The target is an ASCH domain-containing protein from Streptomyces, and the binder is a nanobody that sits across a patch of its strands, helices and loops.

Target sequence: MWPRVNGMRALELGTIGEMRERLNALVLAGRKTATTGLLAEYVEETEGLEFEGERLALLGNDGDCVATIEITGVELTSFGGVTWEHATAEGEGDRSLDEWRTGHRRFWEDIGTPVDEDTPLVCLRFRLSSPCAGT

Starting nanobody: QVQLVESGGGLVQAGGSLRLSCAASGFTFSNIHSAWFRRAPGKEREFVAYISPSGSRTEYTDSVKGRFTISRDHAKNTVSLQMNSLRPEDTAVYYCAKWSSSPREHKTYWGQGTRVTVSA

Computed backbone of the complex, before any changes:
């Protein structure tokens, strides 16, 4: 099972450090409204796919909740099938789909989970929601 | 119009076997990814098994490894899930999901589901 914070599943963007800080800032600014995970990550999650209306705890580098997000869409796709609409919703500054693919291929290789065009992904859409305390 | 229809569900005793099938119609594209998900009472869609368009790659959730086998028949555009050594915790509605590799065809298609009940 994945971590829970305040009864919500945790959302941990990127790797700990500067990357997580940058990606979290994009979410907090309203510029990042999507994220992408590997379907293989769900082999350990018995609560299943995220669902529309589900609230997740966005975690900072210290493991504290920095915001609550609400899932607005869940789609399965392949790495080669990611759309430009999804890539731009991730808000990470990619100028093209090729740039998005190059960056994400490198990220997944760097963390030991290399991908190819057929690798199955879970694409999440979300919006920033209420503060963590008193949710 | 794409339609997915699951079949093969039913009531079975623990330790038994079932074979689920997913028949697809209305697809006009190739390179179709397929997966099985399940929804137990009070839960959301849990990933069960995945198979790539060619059939060369499979993934399984940990709780079913060694017991379930996903397979596909390219000629019939059918995906199957062989479920052996069934346990009461496998009780759920099982859904077939399919999607294309094409970014212009990014929609996930779901079937209506087939109910599997495993009695102790």
């Amino acid at each position: 099972m994945w971590p829970r914070v305040n009864g919500m599943r945790a959302l941990e963007l990127g790797t700990i450090g500067e990357m997580r800080e940058r990606l979290n800032a994009l979410v907090l600014a309203g510029r990042k409204t999507a994220t992408t995970g590997l379907l293989a990550e769900y082999v350990e999650e018995t609560e299943g796919l995220e669902f529309e209306g589900e609230r997740l705890a966005l975690l900072g580098n210290d493991g504290d909740c920095v915001a609550t997000i609400e899932i607005t869409g869940v789609e399965l796709t392949s790495f080669g099938g990611v759309t430009w609409e999804h890539a731009t919703a991730e808000g990470e500054g990619d100028r093209s789909l090729d740039e998005w693919r190059t960056g994400h291929r490198r990220f997944w290789e760097d963390i030991g989970t290399p991908v190819d065009e057929d690798t199955p992904l879970v694409c999440l859409r979300f919006r920033l929601s209420s503060p963590c305390a008193g949710t | 119009q794409v339609q997915l229809v699951e079949s093969g569900g039913g009531l079975v005793q623990a330790g038994g076997s079932l074979r689920l099938s997913c028949a697809a119609s209305g697809f006009t594209f190739s390179n179709i990814h397929s997966a099985w998900f399940r929804r137990a009472p009070g839960k959301e869609r849990e990933f069960v098994a995945y198979i790539s368009p060619s059939g060369s790659r499979t993934e399984y959730t940990d709780s079913v490894k060694g017991r379930f086998t996903i397979s596909r028949d390219h000629a019939k555009n059918t995906v199957s899930l062989q479920m052996n050594s069934l346990r009461p915790e496998d009780t759920a509605v099982y859904y077939c999901a399919k999607w294309s590799s094409s970014p212009r065809e990014h929609k996930t298609y779901w079937g209506q589901g087939t109910r599997v009940t495993v009695s102790a």

The site includes the target's strand from Glu75 to Ser78, an acidic loop from Asp116 to Thr119, and nonpolar residues such as Leu39, Val43 and Leu49. All structures and outcomes here come from computation, not from measurement. Numbering runs sequentially along each chain rather than following an antibody scheme. Mutations are always in the binder, and each variant is compared with the template, the best design so far.

## Variant 1: His33 to Thr, Trp99 to Gln

His33 in CDR1 rests against the target's Ser78 and Asp118. Trp99 in CDR3 covers target Leu76 and Thr77 and hydrogen-bonds to the latter's backbone. If you make both mutations, predicted binding drops sharply.

No reliable pose emerges. Replacing two rings with smaller polar groups probably costs packing, though their effects cannot be separated.

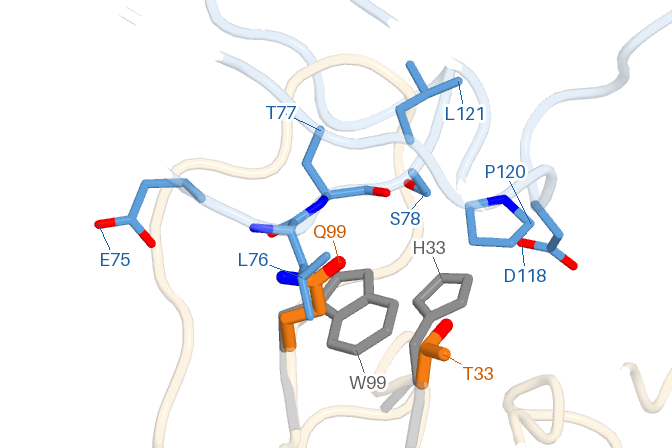
His33 to Thr and Trp99 to Gln overlaid on the template's pose, with old side chains gray, new ones orange, and target residues including Leu76, Thr77, Ser78 and Asp118 blue. Dashes in these pictures mark polar contacts in a single prediction; the text goes by what most predictions agree on, which may be fewer bonds.

## Variant 2: Tyr50 to Glu, Ser101 to Asn

Tyr50 in CDR2 touches the target's Leu39 and Pro120 and hydrogen-bonds to the Asp118 backbone. Ser101 in CDR3 shares a backbone hydrogen bond with target Gly81. In this variant, the binder's modelled hold is far weaker.

The binder cannot be placed with confidence. One plausible cause is that glutamate removes an aromatic ring while bringing negative charge toward an acidic loop.

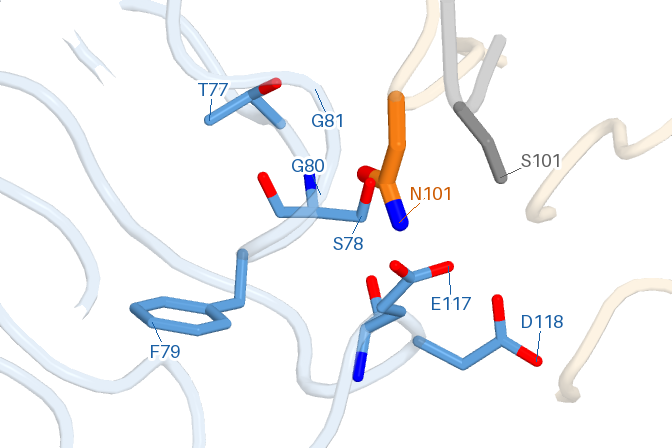
Ser101 to Asn, overlaid on the template's pose near target Ser78, Gly80 and Gly81.

## Variant 3: Tyr50 to Glu, Ser102 to Arg

Tyr50, which meets target Leu39, Asp118 and Pro120, now changes alongside Ser102, a CDR3 residue that grazes target Gly81. The prediction: a much worse binder.

Again there is no trustworthy pose. Glu50 is common to this variant and the previous one, making it the likelier culprit, although neither tests it alone.

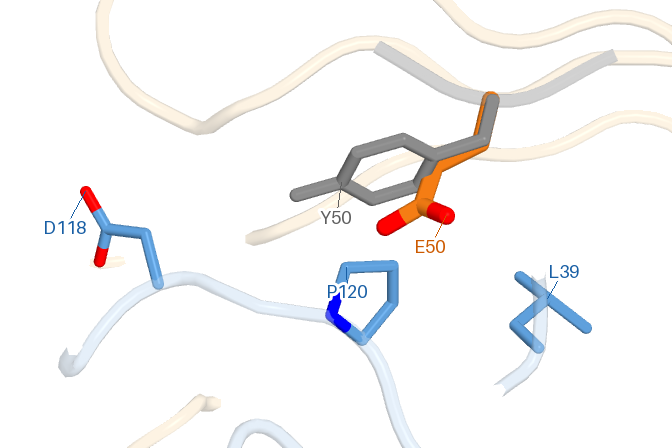
Tyr50 to Glu, overlaid on the template's pose beside target Leu39, Asp118 and Pro120.

## Variant 4: Tyr50 to Asn, Ser101 to Thr

Neutral residues replace Tyr50, beside target Leu39 and Pro120, and Ser101, the backbone partner of target Gly81. Checked in silico, the pair looks like a major downgrade.

The complex is too uncertain to read contacts from. Since no charge is added, the cause may be the missing ring, threonine's branching in the loop, or both.

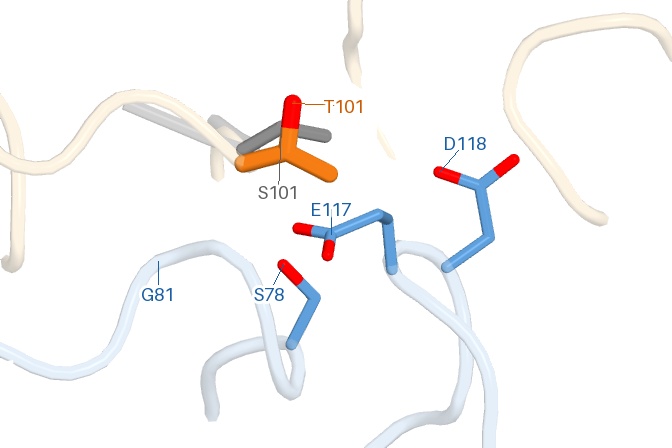
Ser101 to Thr, with target Ser78, Gly81, Glu117 and Asp118.

## Variant 5: Pro53 to Leu

Pro53 in CDR2 only brushes the target's Asp118. The computed effect of leucine on binding is roughly nil, and the template stays.

Leu53 makes the same glancing contact, suggesting that this position contributes little. The hydrogen bond from Trp99 to target Thr77 disappears at no evident cost.

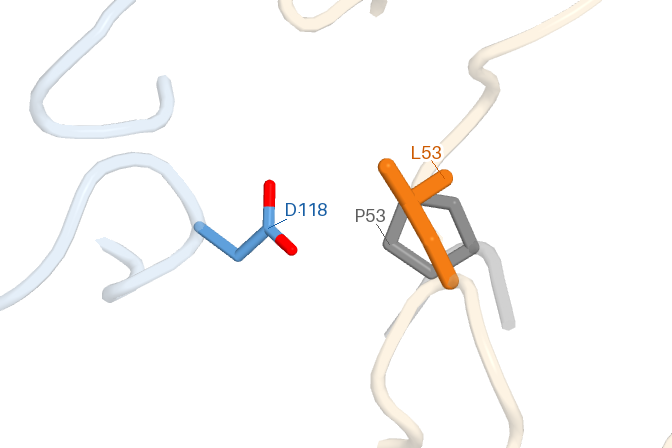
Pro53 to Leu beside target Asp118.

## Variant 6: Ser52 to Asn

Ser52 in CDR2 has no lasting contact with the target. If you put asparagine here, predicted binding goes up, and this variant becomes the template.

Asn52 hydrogen-bonds to target Asp118, probably because its amide reaches farther than serine's hydroxyl. Elsewhere, the binder's His106 gains contact with target Thr77, while Trp99 loses its hydrogen bond to that residue.

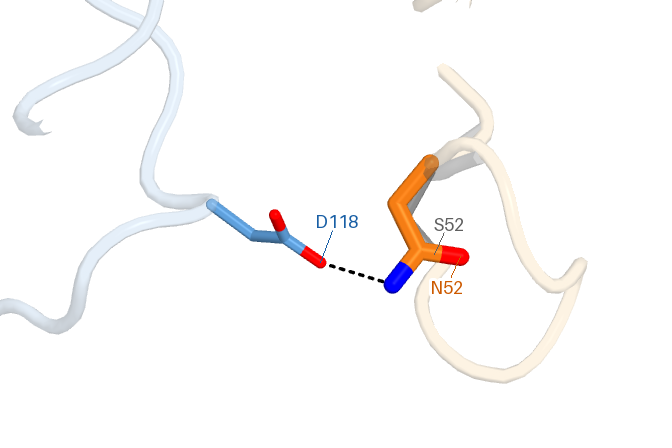
Ser52 to Asn beside target Asp118.

## Variant 7: Thr108 to Arg

Thr108 in CDR3 hydrogen-bonds to target Glu75 through both backbone and side chain. It also lies against target Leu76 and bonds to its backbone. With arginine, the binder's predicted hold is weaker.

The binder adopts a different pose, with Arg108 forming a salt bridge to target Glu12 and approaching the like-charged Arg20. Threonine's short hydroxyl-bearing side chain apparently fits the strand in a way arginine cannot, even with an acidic neighbor on offer.

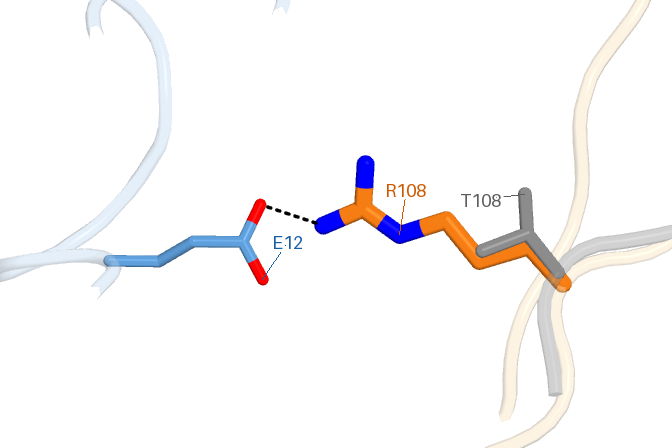
Thr108 to Arg near target Glu12, with the template overlaid on the variant's pose.

## Variant 8: Phe29 to Ser, His33 to Tyr

Both residues lie in CDR1, where Phe29 makes no consistent target contact and His33 leans on target Ser78 and Asp118. The computed verdict: a better binder, so both mutations enter the template.

Tyr33 keeps that packing and adds a hydrogen bond to Asp118, while Ser29 stays out of contact. Asn52 now also nestles against Asp118, though His106 leaves target Thr77. Tyrosine's hydroxyl, a good donor for a carboxylate, is a plausible source of the gain, but Ser29 may contribute.

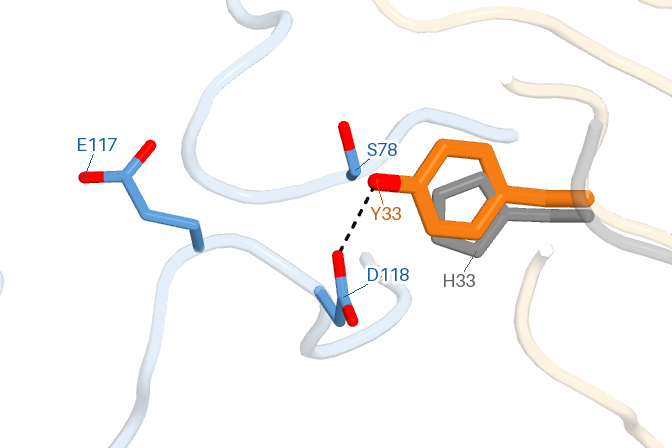
His33 to Tyr, with target Ser78, Glu117 and Asp118.

## Variant 9: Tyr50 to Thr, Arg57 to Glu

In this template, Tyr50 contacts target Pro120 and the Asp118 backbone, while Arg57, also in CDR2, forms a salt bridge with target Asp116. In silico, this looks like a severe downgrade.

No convincing pose is found. Reversing the charge probably turns attraction to the acidic loop into repulsion, on top of losing the tyrosine ring.

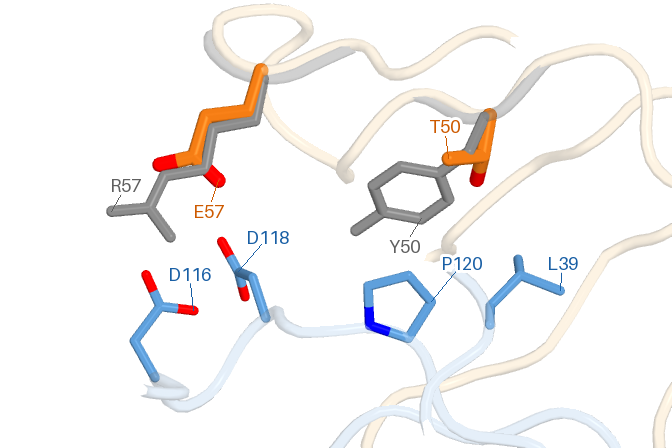
Tyr50 to Thr and Arg57 to Glu, overlaid on the template's pose near target Asp116, Asp118 and Pro120.

## Variant 10: Tyr33 to Gly, Trp99 to Ile

Tyr33 engages target Ser78 and Asp118, and Trp99 covers target Leu76 and Thr77. The predicted effect on binding is unfavorable.

Ile99 still reaches Leu76 and Thr77 and adds Ser78, but Gly33 has no stable partner. Asn52 lets go of target Asp118, and framework Phe37 of target Leu39. New contacts from Pro53 to target Asp118 and from Asp62 to the target's Val43 backbone evidently do not compensate. Lost hydrogen bonds to Asp118 may explain part of the decline, and the smaller residue at 99 may share the blame.

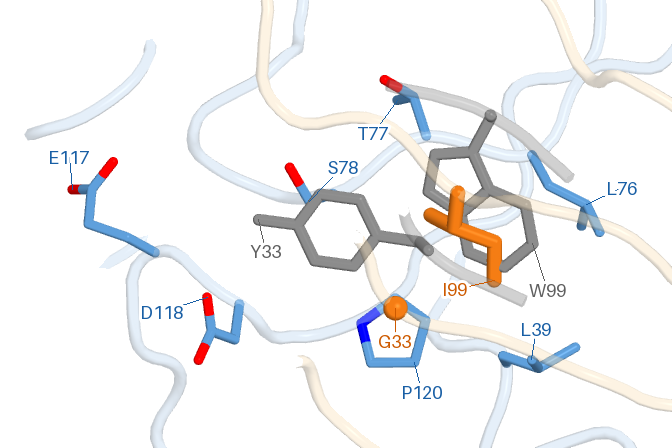
Tyr33 to Gly and Trp99 to Ile, with target Leu76, Thr77, Ser78 and Asp118.

## Variant 11: Tyr33 to His, His106 to Ser

Tyr33 sits against target Ser78 and hydrogen-bonds to Asp118, while His106 in CDR3 rests on target Thr83. If you make these two mutations, expected binding goes down.

His33 preserves the packing without the hydrogen bond, Ser106 only skims target Leu76 and Thr83, and Phe37 loses target Leu39. Each mutation gives up an interaction, so both may matter.

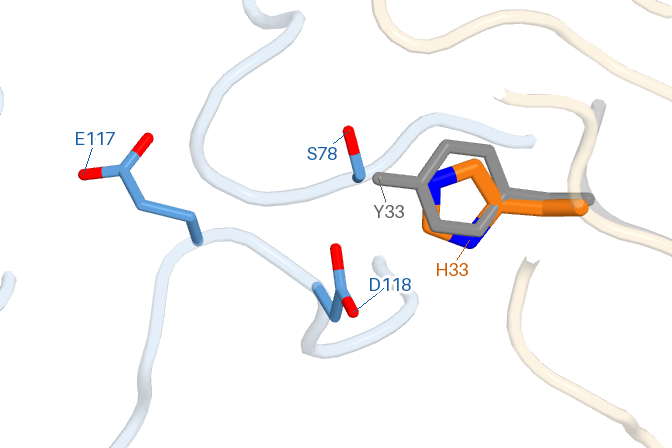
Tyr33 to His, with target Ser78, Glu117 and Asp118.

## Variant 12: Tyr33 to Gln, Trp99 to Tyr

These mutations replace the ring facing target Ser78 and Asp118 and the one over target Leu76 and Thr77. In this variant, the modelled hold is much weaker.

There is no dependable pose to explain why. Keeping an aromatic residue at 99 is apparently insufficient, at least alongside Gln33.

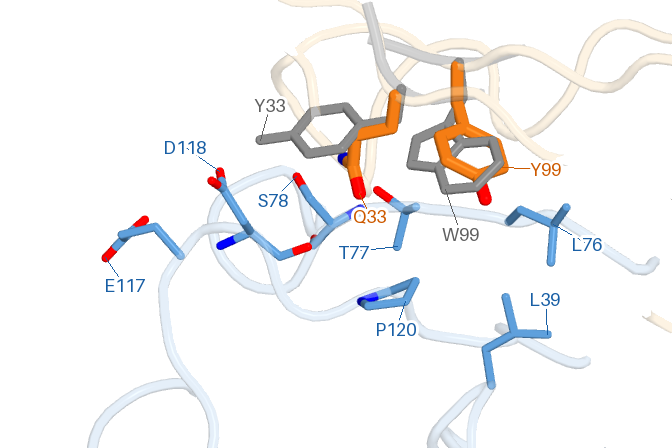
Tyr33 to Gln and Trp99 to Tyr, overlaid on the template's pose near target Leu76, Thr77, Ser78 and Asp118.

## Variant 13: Ser101 to Gly, Ser102 to Arg

In the current template, Ser101 lightly touches target Ser78 and Gly81, and Ser102 has no regular partner. The prediction: a better binder, and both mutations are carried forward.

Gly101 merely grazes target Ser78, Gly80 and Gly81, and Arg102 makes no persistent contact. The new packing comes from their neighbors: Pro103 settles on target Gly81 and His106 on target Glu75 and Thr77, although Phe37 loses target Leu39. Glycine may let CDR3 sit closer, or arginine may complement the acidic surface from a distance. Arg102 is at least tolerated here, which further implicates Glu50 in variant 3.

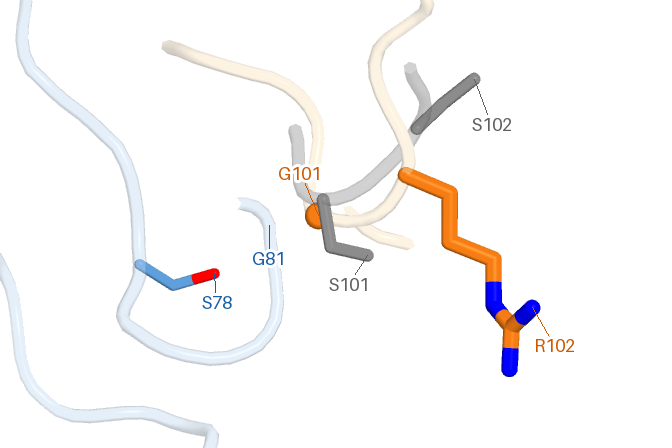
Ser101 to Gly and Ser102 to Arg, with target Ser78 and Gly81.

## Variant 14: Arg57 to Ser, Lys107 to Arg

Arg57 pairs with the charge of target Asp116 and both touches and hydrogen-bonds to Thr119. Lys107 in CDR3 scarcely reaches target Glu75. Checked computationally, the pair looks like a large downgrade.

Ser57 keeps none of arginine's contacts, while Arg107 remains as marginal as the lysine. Added packing of Tyr50 on target Leu39 and Glu59 on target Val43 does not rescue the variant. Losing the link to the acidic loop is the likeliest cause.

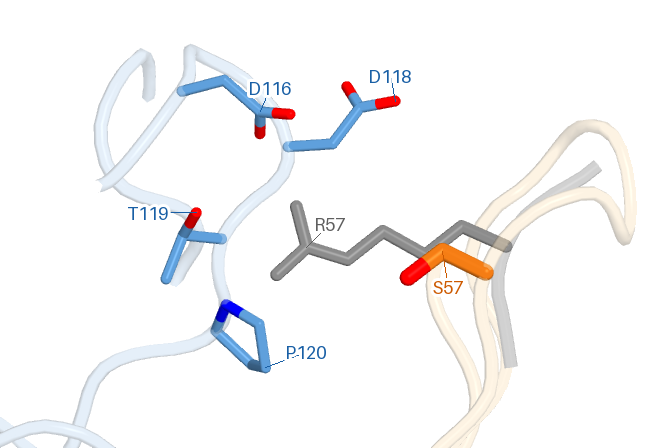
Arg57 to Ser, with target Asp116, Asp118, Thr119 and Pro120.

## Variant 15: Trp99 to Leu

Trp99, lying across target Leu76 and Thr77, now changes alone. The computed effect on binding is strongly unfavorable.

The binder has no well-defined placement, suggesting that nonpolar character alone cannot replace tryptophan's broad surface. The contacts do not explain why the similarly sized isoleucine retains a pose in variant 10, on a different background.

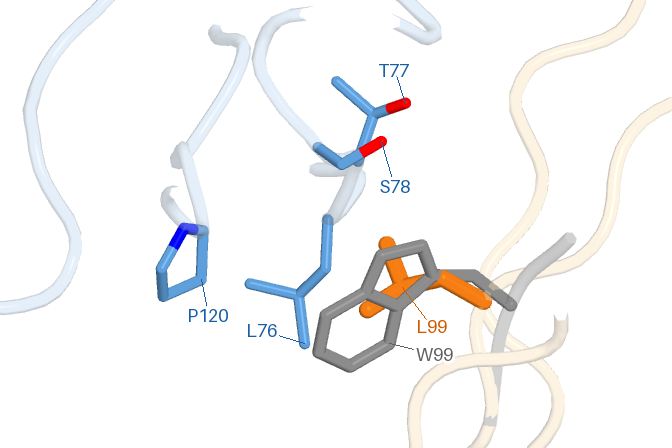
Trp99 to Leu, overlaid on the template's pose near target Leu76, Thr77 and Ser78.

## Variant 16: Trp99 to Tyr

The same tryptophan over target Leu76 and Thr77 becomes tyrosine, this time with Tyr33 intact. If you make this mutation, predicted binding falls steeply.

Once more, no credible pose results. The surface seems to favor the particular shape of tryptophan's fused rings over a single ring with a polar tip.

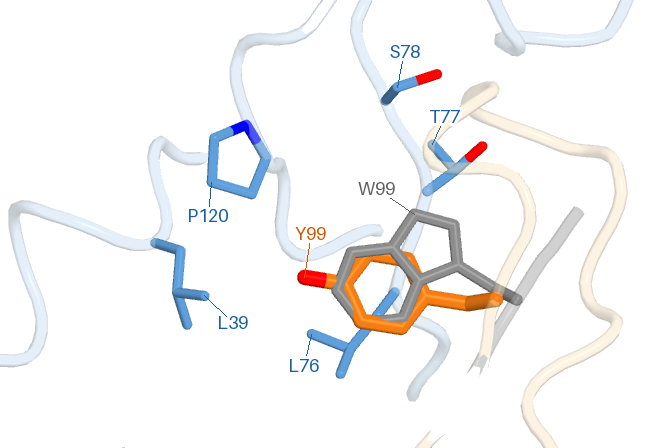
Trp99 to Tyr, overlaid on the template's pose near target Leu39, Leu76, Thr77 and Pro120.

## The best design and what the target favors

The best design is variant 13, which is predicted to bind far better than the start. It carries Phe29 to Ser, His33 to Tyr, Ser52 to Asn, Ser101 to Gly and Ser102 to Arg, and its interface is modelled with confidence.

Final sequence: QVQLVESGGGLVQAGGSLRLSCAASGFTSSNIYSAWFRRAPGKEREFVAYINPSGSRTEYTDSVKGRFTISRDHAKNTVSLQMNSLRPEDTAVYYCAKWSGRPREHKTYWGQGTRVTVSA

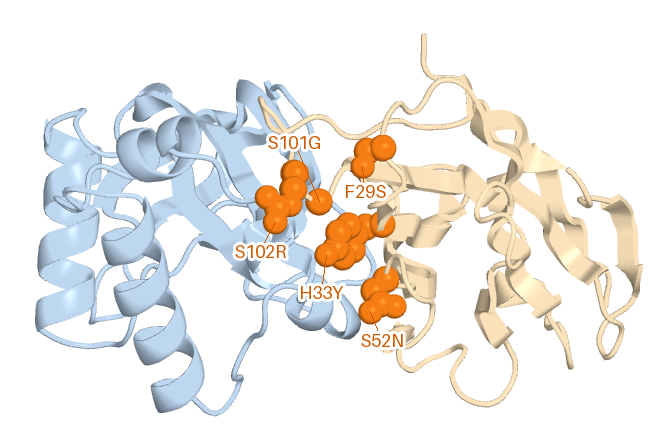
The whole final complex, with the target pale blue, the binder pale orange, and side chains that differ from the start as orange spheres.

At the target's acidic loop, the predictions favor hydrogen-bond donors and positive charge. The binder's Tyr33 and Asn52 bond to target Asp118, Tyr50 bonds to its backbone while resting on Pro120, and Arg57 engages target Asp116 and Thr119.

Along the target's strand, they favor a close fit from the binder's broad Trp99, small polar Thr108 and probably the His106 ring. Gly101 and Arg102 help as a pair despite little direct contact. The framework, untested here, adds Phe37, Phe47 and Trp110 against the nonpolar surface of target Leu39, Val43, Leu49 and Leu76.

The predictions argue against shrinking Trp99, even to another aromatic, and against arginine at 108. On the less direct evidence of paired mutations, they also discourage removing the tyrosines at 33 and 50, giving up Arg57, or pointing acidic side chains at the target's acidic loop.